Minibinder variants against 2-hydroxychromene-2-carboxylate isomerase

The target is 2-hydroxychromene-2-carboxylate isomerase from Pseudomonadota.

Target sequence: MADNRSDKTLEFFFDFGSPNAYFAYARLPGVLERTGARLVWRPMLLGGVFKATNNQSRALIECAPKREYLWRDMQRFVDRYDIDFQRNDAFPIDTLALMRGAIAYLGTPNFEPYVSAIFRALWVDNRDLSDIHELRSTLTGAGLDVANFEAQIEDETTKQALKDATAAAVSLGIFGAPSFIVDGELFFGQDRLDFVERALVHA

Starting binder sequence: GKEEVKRLKKEYRKKEKENMKIIRKALKETNNNIELEFLAMDFAFIFQLIMQSDDPEEQKELYEEMLAVYEEFMKLYKEIMAKR

This is the structural model for those sequences.
């Protein structure tokens, strides 16, 4: 285990609205501990990715057995990795403001507390973050300045940065979340983390 | 211009809220039927793009796409409920 140390970078592309991105988030500390790799966070707007790649979430509708399998397979990962998880009753989740927040905090000490609080609120605590009172309570509970958050998500530079980050993801071949890049190689899905880990330690 | 962009965002937000109430009710009644969930996610994604847009013609085109997804959602929802 100690002989598998890596000096490589793991880029993690995510949108809070993906339960599979949350599963990846929950599993990544283990991957980073085992490999020593450096994590680079890449917030992106999944709706923008789908539009730019002509992708649709409903593309899975065409294969009914696959649709039934997906839910069951998600539960296997929850069980195997002991992930704290429940479905969100406020689905579908409008994450535009939340992803703008991720961009605004990126590279600051507030980023990881913010990401942790939002993922937990959505996929552990079943919070409706479209309700301004629940969002503000979540931010306050994480020690974040609500007025600053609300100003940042309305800032035109922040809005443009999210558009740019989303376009950059598309230019790298990303078509969904979660996605990972190691040495320029793209991996799609939290169920590929074993391959991601292998790539991090491979010469 | 930007007055029309702002007006369309406000108009389409109102319509989206009306549709989302029905979508969430349908998801509860169908125990989060996965086909309906994916259609609801596509609906929400298109709405995000409307709210990001600075072009009224793009907003109108996206709104038509959003309505088409909503119609597919409602058709499938009715089919599921008819079998109960």
């Amino acid at each position: 285990m100690a002989d598998n140390r890596s000096d490589k970078t793991l880029e993690f592309f995510f949108d809070f609205g993906s339960p599979n991105a949350y599963f990846a988030y929950a599993r990544l500390p283990g991957v980073l501990e085992r490999t020593g790799a450096r994590l680079v966070w890449r917030p992106m707007l999944l709706g923008g990715v789908f539009k730019a790649t002509n992708n649709q979430s409903r593309a899975l509708i065409e294969c009914a057995p696959k649709r039934e399998y997906l839910w069951r397979d998600m539960q296997r990962f929850v069980d195997r990795y002991d992930i704290d998880f429940q479905r969100n009753d406020a689905f579908p989740i409008d994450t535009l403001a939340l992803m703008r927040g991720a961009i605004a905090y990126l590279g600051t000490p507030n980023f990881e507390p913010y990401v942790s609080a939002i993922f937990r609120a959505l996929w552990v605590d079943n919070r409706d973050l479209s309700d301004i009172h629940e969002l503000r309570s979540t931010l306050t509970g994480a020690g974040l300045d609500v007025a600053n958050f609300e100003a940042q998500i309305e800032d035109e530079t922040t809005k443009q940065a999210l558009k740019d980050a989303t376009a950059a993801a598309v230019s790298l071949g990303i078509f969904g979340a979660p996605s990972f890049i190691v040495d320029g190689e793209l991996f799609f899905g939290q169920d590929r983390l074993d391959f991601v880990e292998r790539a991090l330690v491979h010469a | 211009g930007k007055e029309e962009v702002k007006r369309l965002k406000k108009e389409y937000r109102k319509k989206e809220k009306e549709n989302m109430k029905i979508i969430r009710k349908a998801l509860k009644e169908t125990n989060n039927n996965i086909e309906l969930e994916f259609l609801a996610m596509d609906f929400a994604f298109i709405f995000q793009l409307i709210m990001q847009s600075d072009d009224p013609e793009e907003q109108k085109e996206l709104y038509e796409e959003m309505l088409a997804v909503y119609e597919e959602f409602m058709k499938l929802y009715k089919e599921i409920m008819a079998k109960r």

All structures and binding outcomes here are predictions from a modeled interface, not measurements.

Variant 1. With Ala44→Glu + Val69→Ser, computed binding goes down sharply, and the starting binder remains the parent sequence. In the parent, Ala44 rests against target Pro92, while Val69 only grazes target Arg58. The variant cannot be placed reliably on the target, so its contacts are unknown. A carboxylate may be poorly tolerated beside the nonpolar proline ring, but the effects of the two replacements cannot be separated.

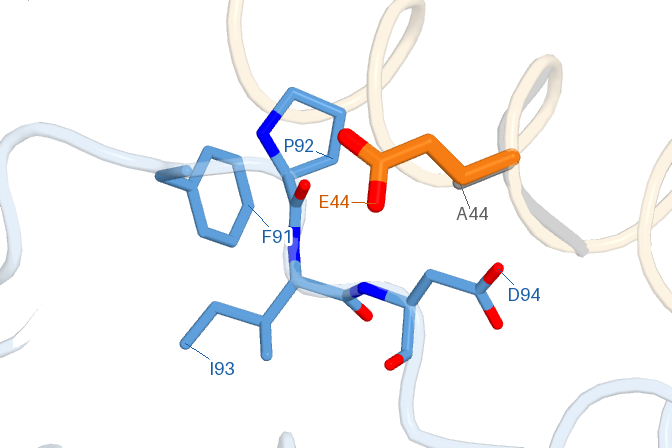
Ala44→Glu overlaid on the parent's pose near target Phe91, Pro92 and Asp94, with the old side chain gray, the new one orange and target residues blue. Throughout, dashed lines are the polar contacts of just the one model drawn; a bond that most other predictions lack is treated as absent in the text.

Variant 2. Ala44→Trp leaves computed binding about level and is not kept. Tryptophan retains alanine's contact with target Pro92 and extends to Asp94, while binder Gln48 picks up target Leu96. This position on the binder's second helix appears to have room for a large ring, although the added contact brings no clear benefit.

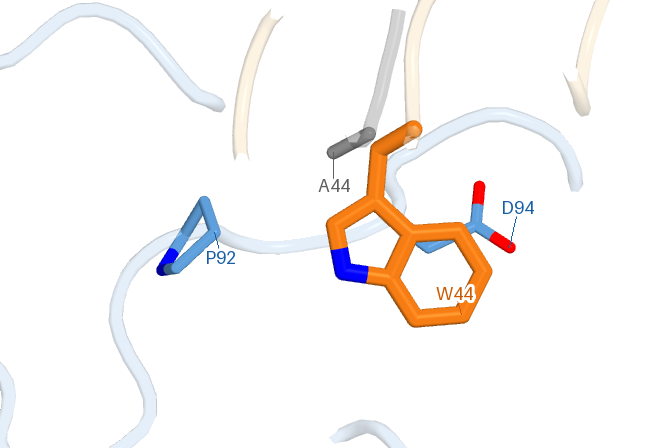
Ala44→Trp beside target Pro92 and Asp94.

Variant 3. After Gln52→Asp, computed binding is essentially unchanged, so glutamine stays. Both residues touch target Leu96 and Lys163 and hydrogen-bond to that lysine through their backbone. The shorter aspartate gives up target Leu45 but forms a salt bridge with Arg100, and binder Asp54 comes near the like charge of target Glu156. These gains and losses may roughly cancel.

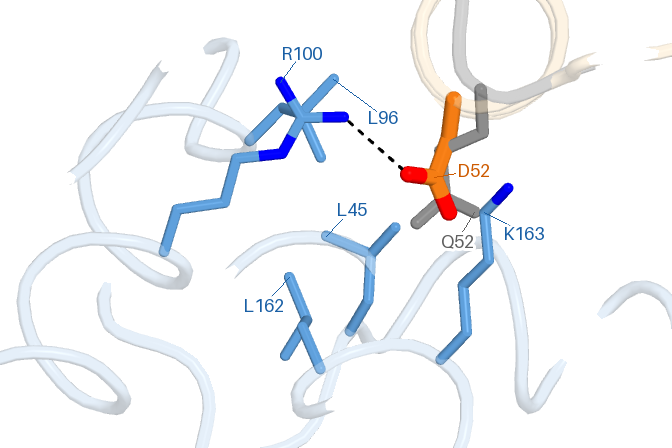
Gln52→Asp among target Leu45, Leu96, Arg100 and Lys163.

Variant 4. Phe45→Leu + Gln48→Lys sends computed binding far down, and neither replacement is kept. In the parent sequence, Phe45 covers target Leu46, Gly47 and Phe50, while Gln48 lies against target Leu45 and hydrogen-bonds to Asp94 and Thr95. No dependable bound arrangement emerges for the variant. The loss of the broad aromatic face, of the amide's hydrogen bonds, or of both could be responsible.

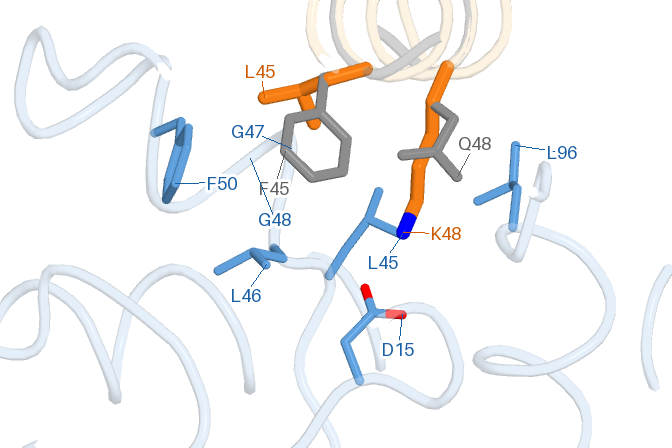
Phe45→Leu + Gln48→Lys overlaid on the parent's pose, with target Leu45, Leu46, Gly47 and Phe50.

Variant 5. For Arg24→Met + Leu49→Asp, computed binding goes down, and the parent sequence stands. Binder Arg24 hydrogen-bonds to the backbone of target Ala90, whereas methionine has no side-chain donor and only brushes Ala90 and Phe91. Asp49 touches target Lys51 as leucine does, without forming a salt bridge. Elsewhere, binder Gln52 gains a hydrogen bond to target Arg100, but binder Glu35 loses target Ile61 and its salt bridge to Arg67. The lost polar contacts may explain the drop, which cannot be assigned to either replacement alone.

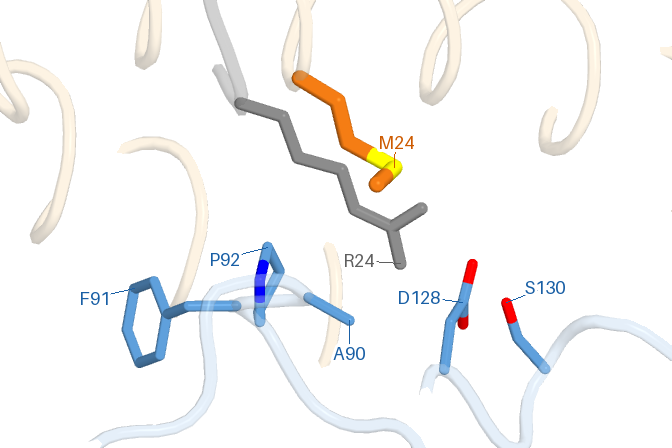
Arg24→Met near target Ala90, Phe91 and Pro92.

Variant 6. Asp42→Ile takes computed binding up, and this variant becomes the parent sequence. Aspartate hydrogen-bonds to target Ser57 and to the backbone of Ser57 and Arg58, and forms a salt bridge with Arg58. Isoleucine trades all of this for packing against target Phe50 and Ser57. Binder Ile34 and Glu35 gain target Glu68 and Ala64, respectively, although Glu35 loses its salt bridge to target Arg67. Nonpolar packing here may be worth more than a polar network that requires stripping water from a carboxylate.

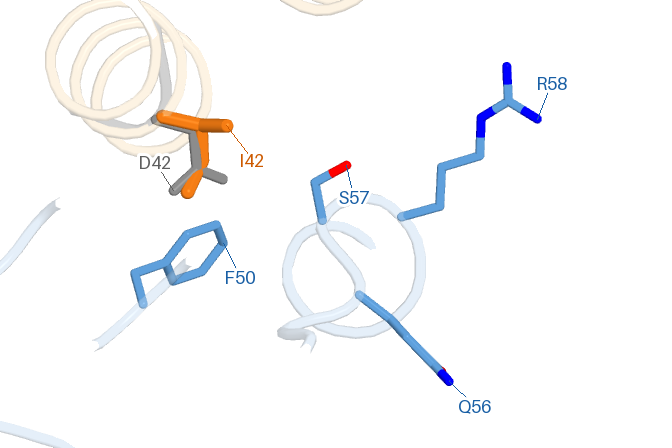
Asp42→Ile with target Phe50, Gln56, Ser57 and Arg58.

Variant 7. With Gln48→Glu, computed binding falls, so Gln48 is retained. Glutamate still lies against target Leu45 and hydrogen-bonds to Thr95, now at its backbone, but it also brings a negative charge up against target Asp94. Since the two side chains are nearly the same shape, repulsion is a likely cause.

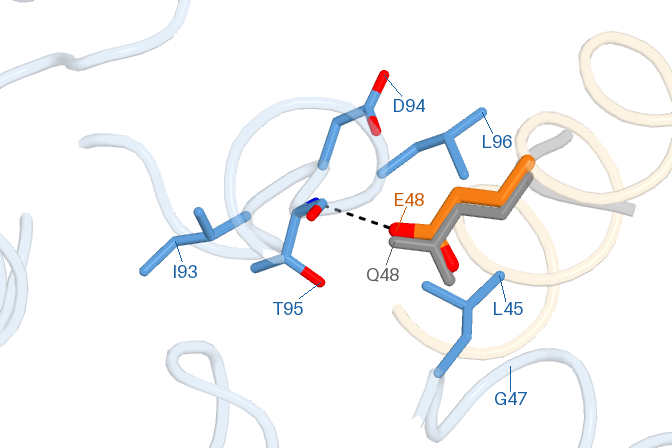
Gln48→Glu near target Leu45, Asp94 and Thr95.

Variant 8. With Phe38→Leu + Leu49→Glu, computed binding rises, and both replacements enter the parent sequence. Binder Phe38 contacts target Leu60, Ile61 and Arg67, of which the smaller leucine keeps only Ile61. Glu49 preserves the contact with target Lys51, adds Gly47 and Gly48, and hydrogen-bonds to the Gly48 backbone. Binder Gln48 also gains contact with target Gly47 and a hydrogen bond to Asp94. Glycines leave the backbone accessible, and glutamate may reach it where the shorter aspartate of variant 5 does not, though neither replacement is tested alone.

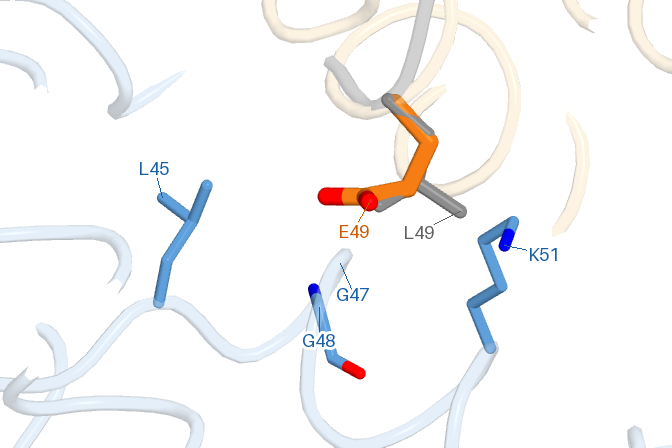
Leu49→Glu beside target Gly47, Gly48 and Lys51.

Variant 9. Gln48→Leu drives computed binding steeply down and is dropped. In the parent sequence, glutamine hydrogen-bonds to target Asp94, Thr95 and the backbone of Gly47. A leucine side chain can make none of these bonds, and the variant has no trustworthy placement on the target. Together with the glutamate and lysine variants, this suggests that the site favors a neutral amide able both to donate and to accept hydrogen bonds.

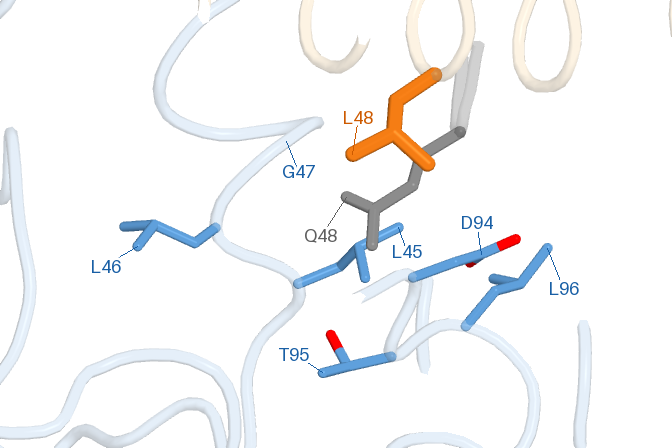
Gln48→Leu with target Leu45, Gly47, Asp94 and Thr95.

Variant 10. After Gln52→Met, computed binding goes down, and the parent sequence is unchanged. Methionine keeps target Leu45 and Lys163 and adds Gly48 and Thr166, but loses Leu96 and the hydrogen bonds to Arg100 and Lys163. Binder Glu49 also loses its bond to target Gly48, and binder Ile42 leaves target Phe50. The new packing apparently does not make up for these losses.

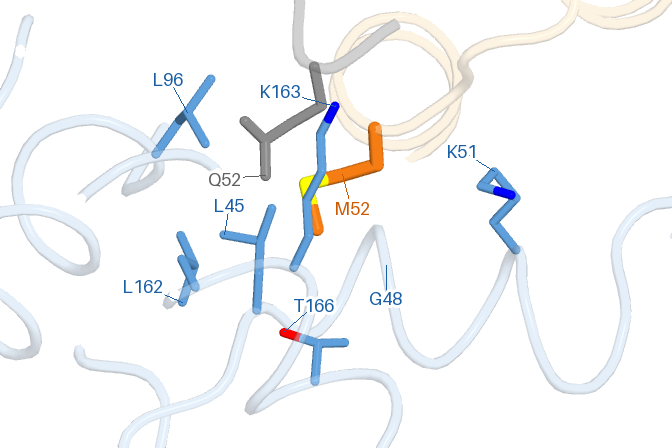
Gln52→Met among target Leu45, Gly48, Leu96, Lys163 and Thr166.

Variant 11. Ile23→Met makes little difference to computed binding and is not carried forward. Ile23, on the binder's first helix, only skims target Pro92, and methionine finds no lasting contact with the target. A few contacts shift elsewhere, but the position itself seems too peripheral for this exchange to matter.

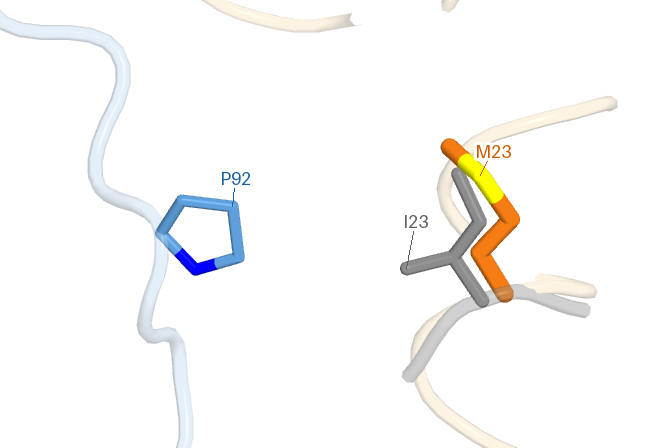
Ile23→Met near target Pro92.

Variant 12. Glu37→Gln brings computed binding down, so glutamate stays. Binder Glu37 forms salt bridges with target Arg67 and Arg87 while resting on Phe91. Glutamine preserves the Phe91 contact but has no charge to pair with the arginines. Because size hardly changes, the result points to the negative charge as the useful feature.

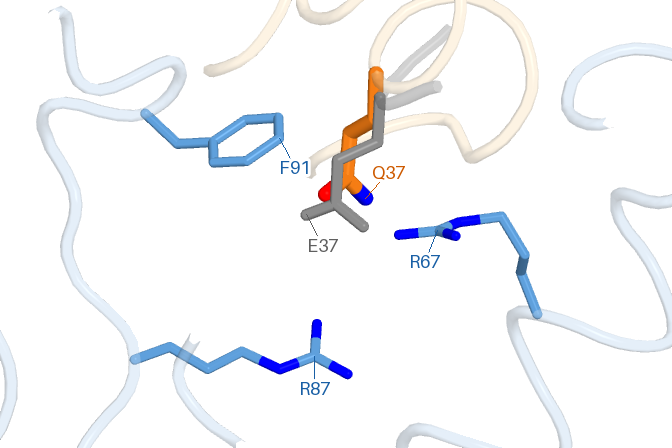
Glu37→Gln with target Arg67, Arg87 and Phe91.

Variant 13. For Ala44→Val, computed binding goes up, giving a new parent sequence. Valine keeps target Pro92 and adds Asp94. Binder Glu37 gains a hydrogen bond to target Trp71, binder Leu38 shifts from target Ile61 to Ala64, and binder Met20 and Leu27 lose target Pro92 and Phe91, respectively. Tryptophan reaches the same residues as valine without benefit in variant 2, so those contacts alone do not explain the gain. A compact side chain may seat the helix better, although the parent sequences also differ.

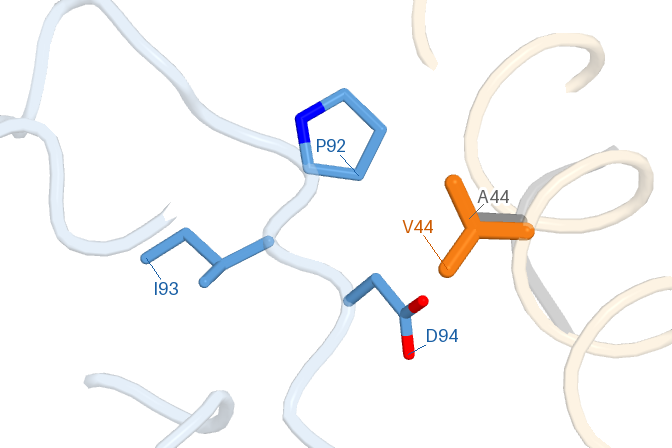
Ala44→Val beside target Pro92, Ile93 and Asp94.

Variant 14. With Met51→Val, computed binding holds about steady, and methionine is retained. Either side chain lies against target Leu96, suggesting that a short nonpolar group is enough for this contact. Elsewhere, binder Arg24 exchanges a salt bridge with target Asp128 for a hydrogen bond to the backbone of target Pro92.

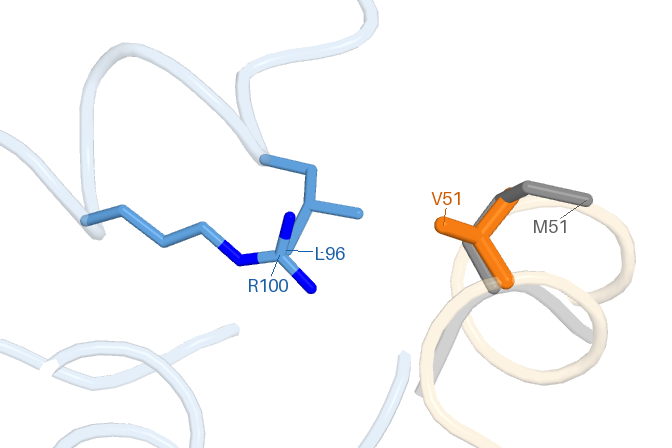
Met51→Val near target Leu96 and Arg100.

Variant 15. Ile42→Leu scarcely moves computed binding, and the parent sequence keeps isoleucine. Both isomers contact target Phe50, Ser57 and Leu60, and no contacts change elsewhere. Nonpolar character and size seem to matter more here than where the side chain branches.

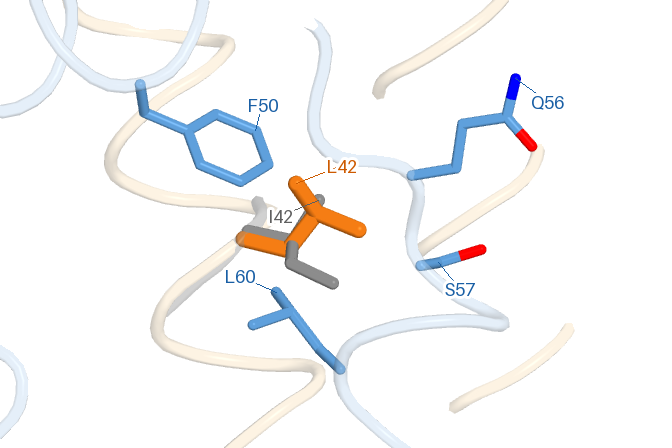
Ile42→Leu with target Phe50, Ser57 and Leu60.

Variant 16. Gln52→Tyr moves computed binding down and is not kept. Tyrosine retains target Leu45 and Lys163, including the backbone-mediated bond to the lysine, but loses Leu96 and the hydrogen bond to Arg100. Binder Ile42 also comes away from target Phe50 and Leu60. Methionine likewise loses target Leu96 and Arg100, whereas the tolerated aspartate engages both, so position 52 probably suits a modest polar side chain that can pair with the arginine.

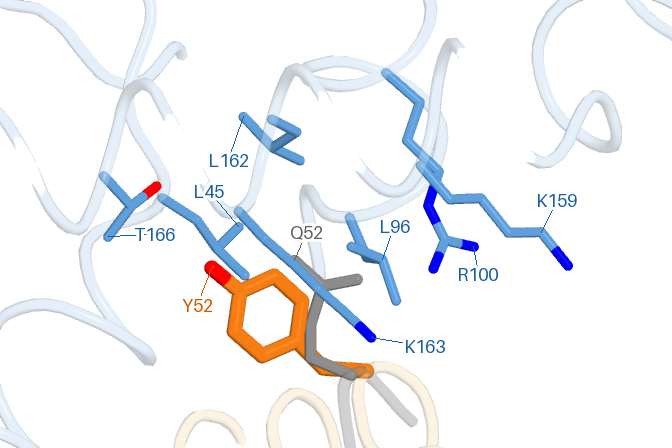
Gln52→Tyr among target Leu45, Leu96, Arg100 and Lys163.

The best design overall is variant 13, which carries Phe38→Leu + Asp42→Ile + Ala44→Val + Leu49→Glu. Its computed binding is far above that of the starting binder, and its interface is predicted with confidence.

Final binder sequence: GKEEVKRLKKEYRKKEKENMKIIRKALKETNNNIELELLAMIFVFIFQEIMQSDDPEEQKELYEEMLAVYEEFMKLYKEIMAKR

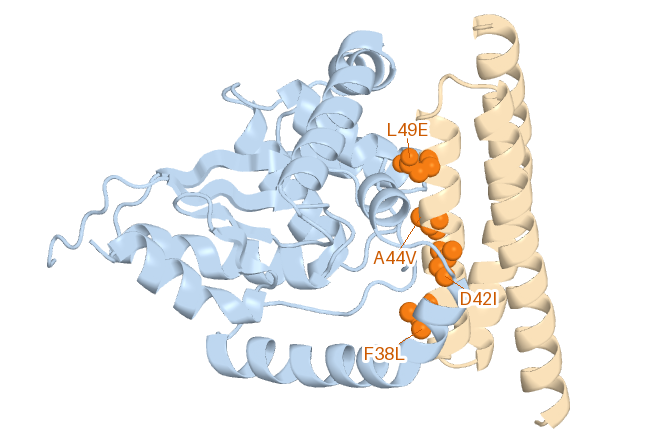
The final complex, with the target pale blue, the binder pale orange and the side chains that differ from the start as orange spheres.

Against this target, the predictions favor a binder whose second helix carries most of the interface, with a nonpolar middle and polar groups on either side. In the middle, they favor isoleucine or leucine at position 42, against target Phe50, Ser57 and Leu60, and valine at 44, against target Pro92 and Asp94. Binder Phe45 covers target Leu46, Gly47 and Phe50 and seems worth keeping, although it is only replaced as part of a pair.

On one side, the predictions favor a negative charge at binder position 37 for target Arg67 and Arg87. On the other, they favor glutamine at 48 for target Gly47 and Asp94, and glutamine or aspartate at 52 for target Arg100. Binder Glu49, which reaches the backbone of target Gly48, is favored in combination with binder Leu38. Binder positions 23 and 51 tolerate the nonpolar exchanges tried.

The changes to avoid, because computed binding goes down with them, are removing the charge at binder position 37, giving up the amide at 48, and placing methionine or tyrosine at 52. An acidic residue is also disfavored at 42, despite its hydrogen bonds, and possibly at 44.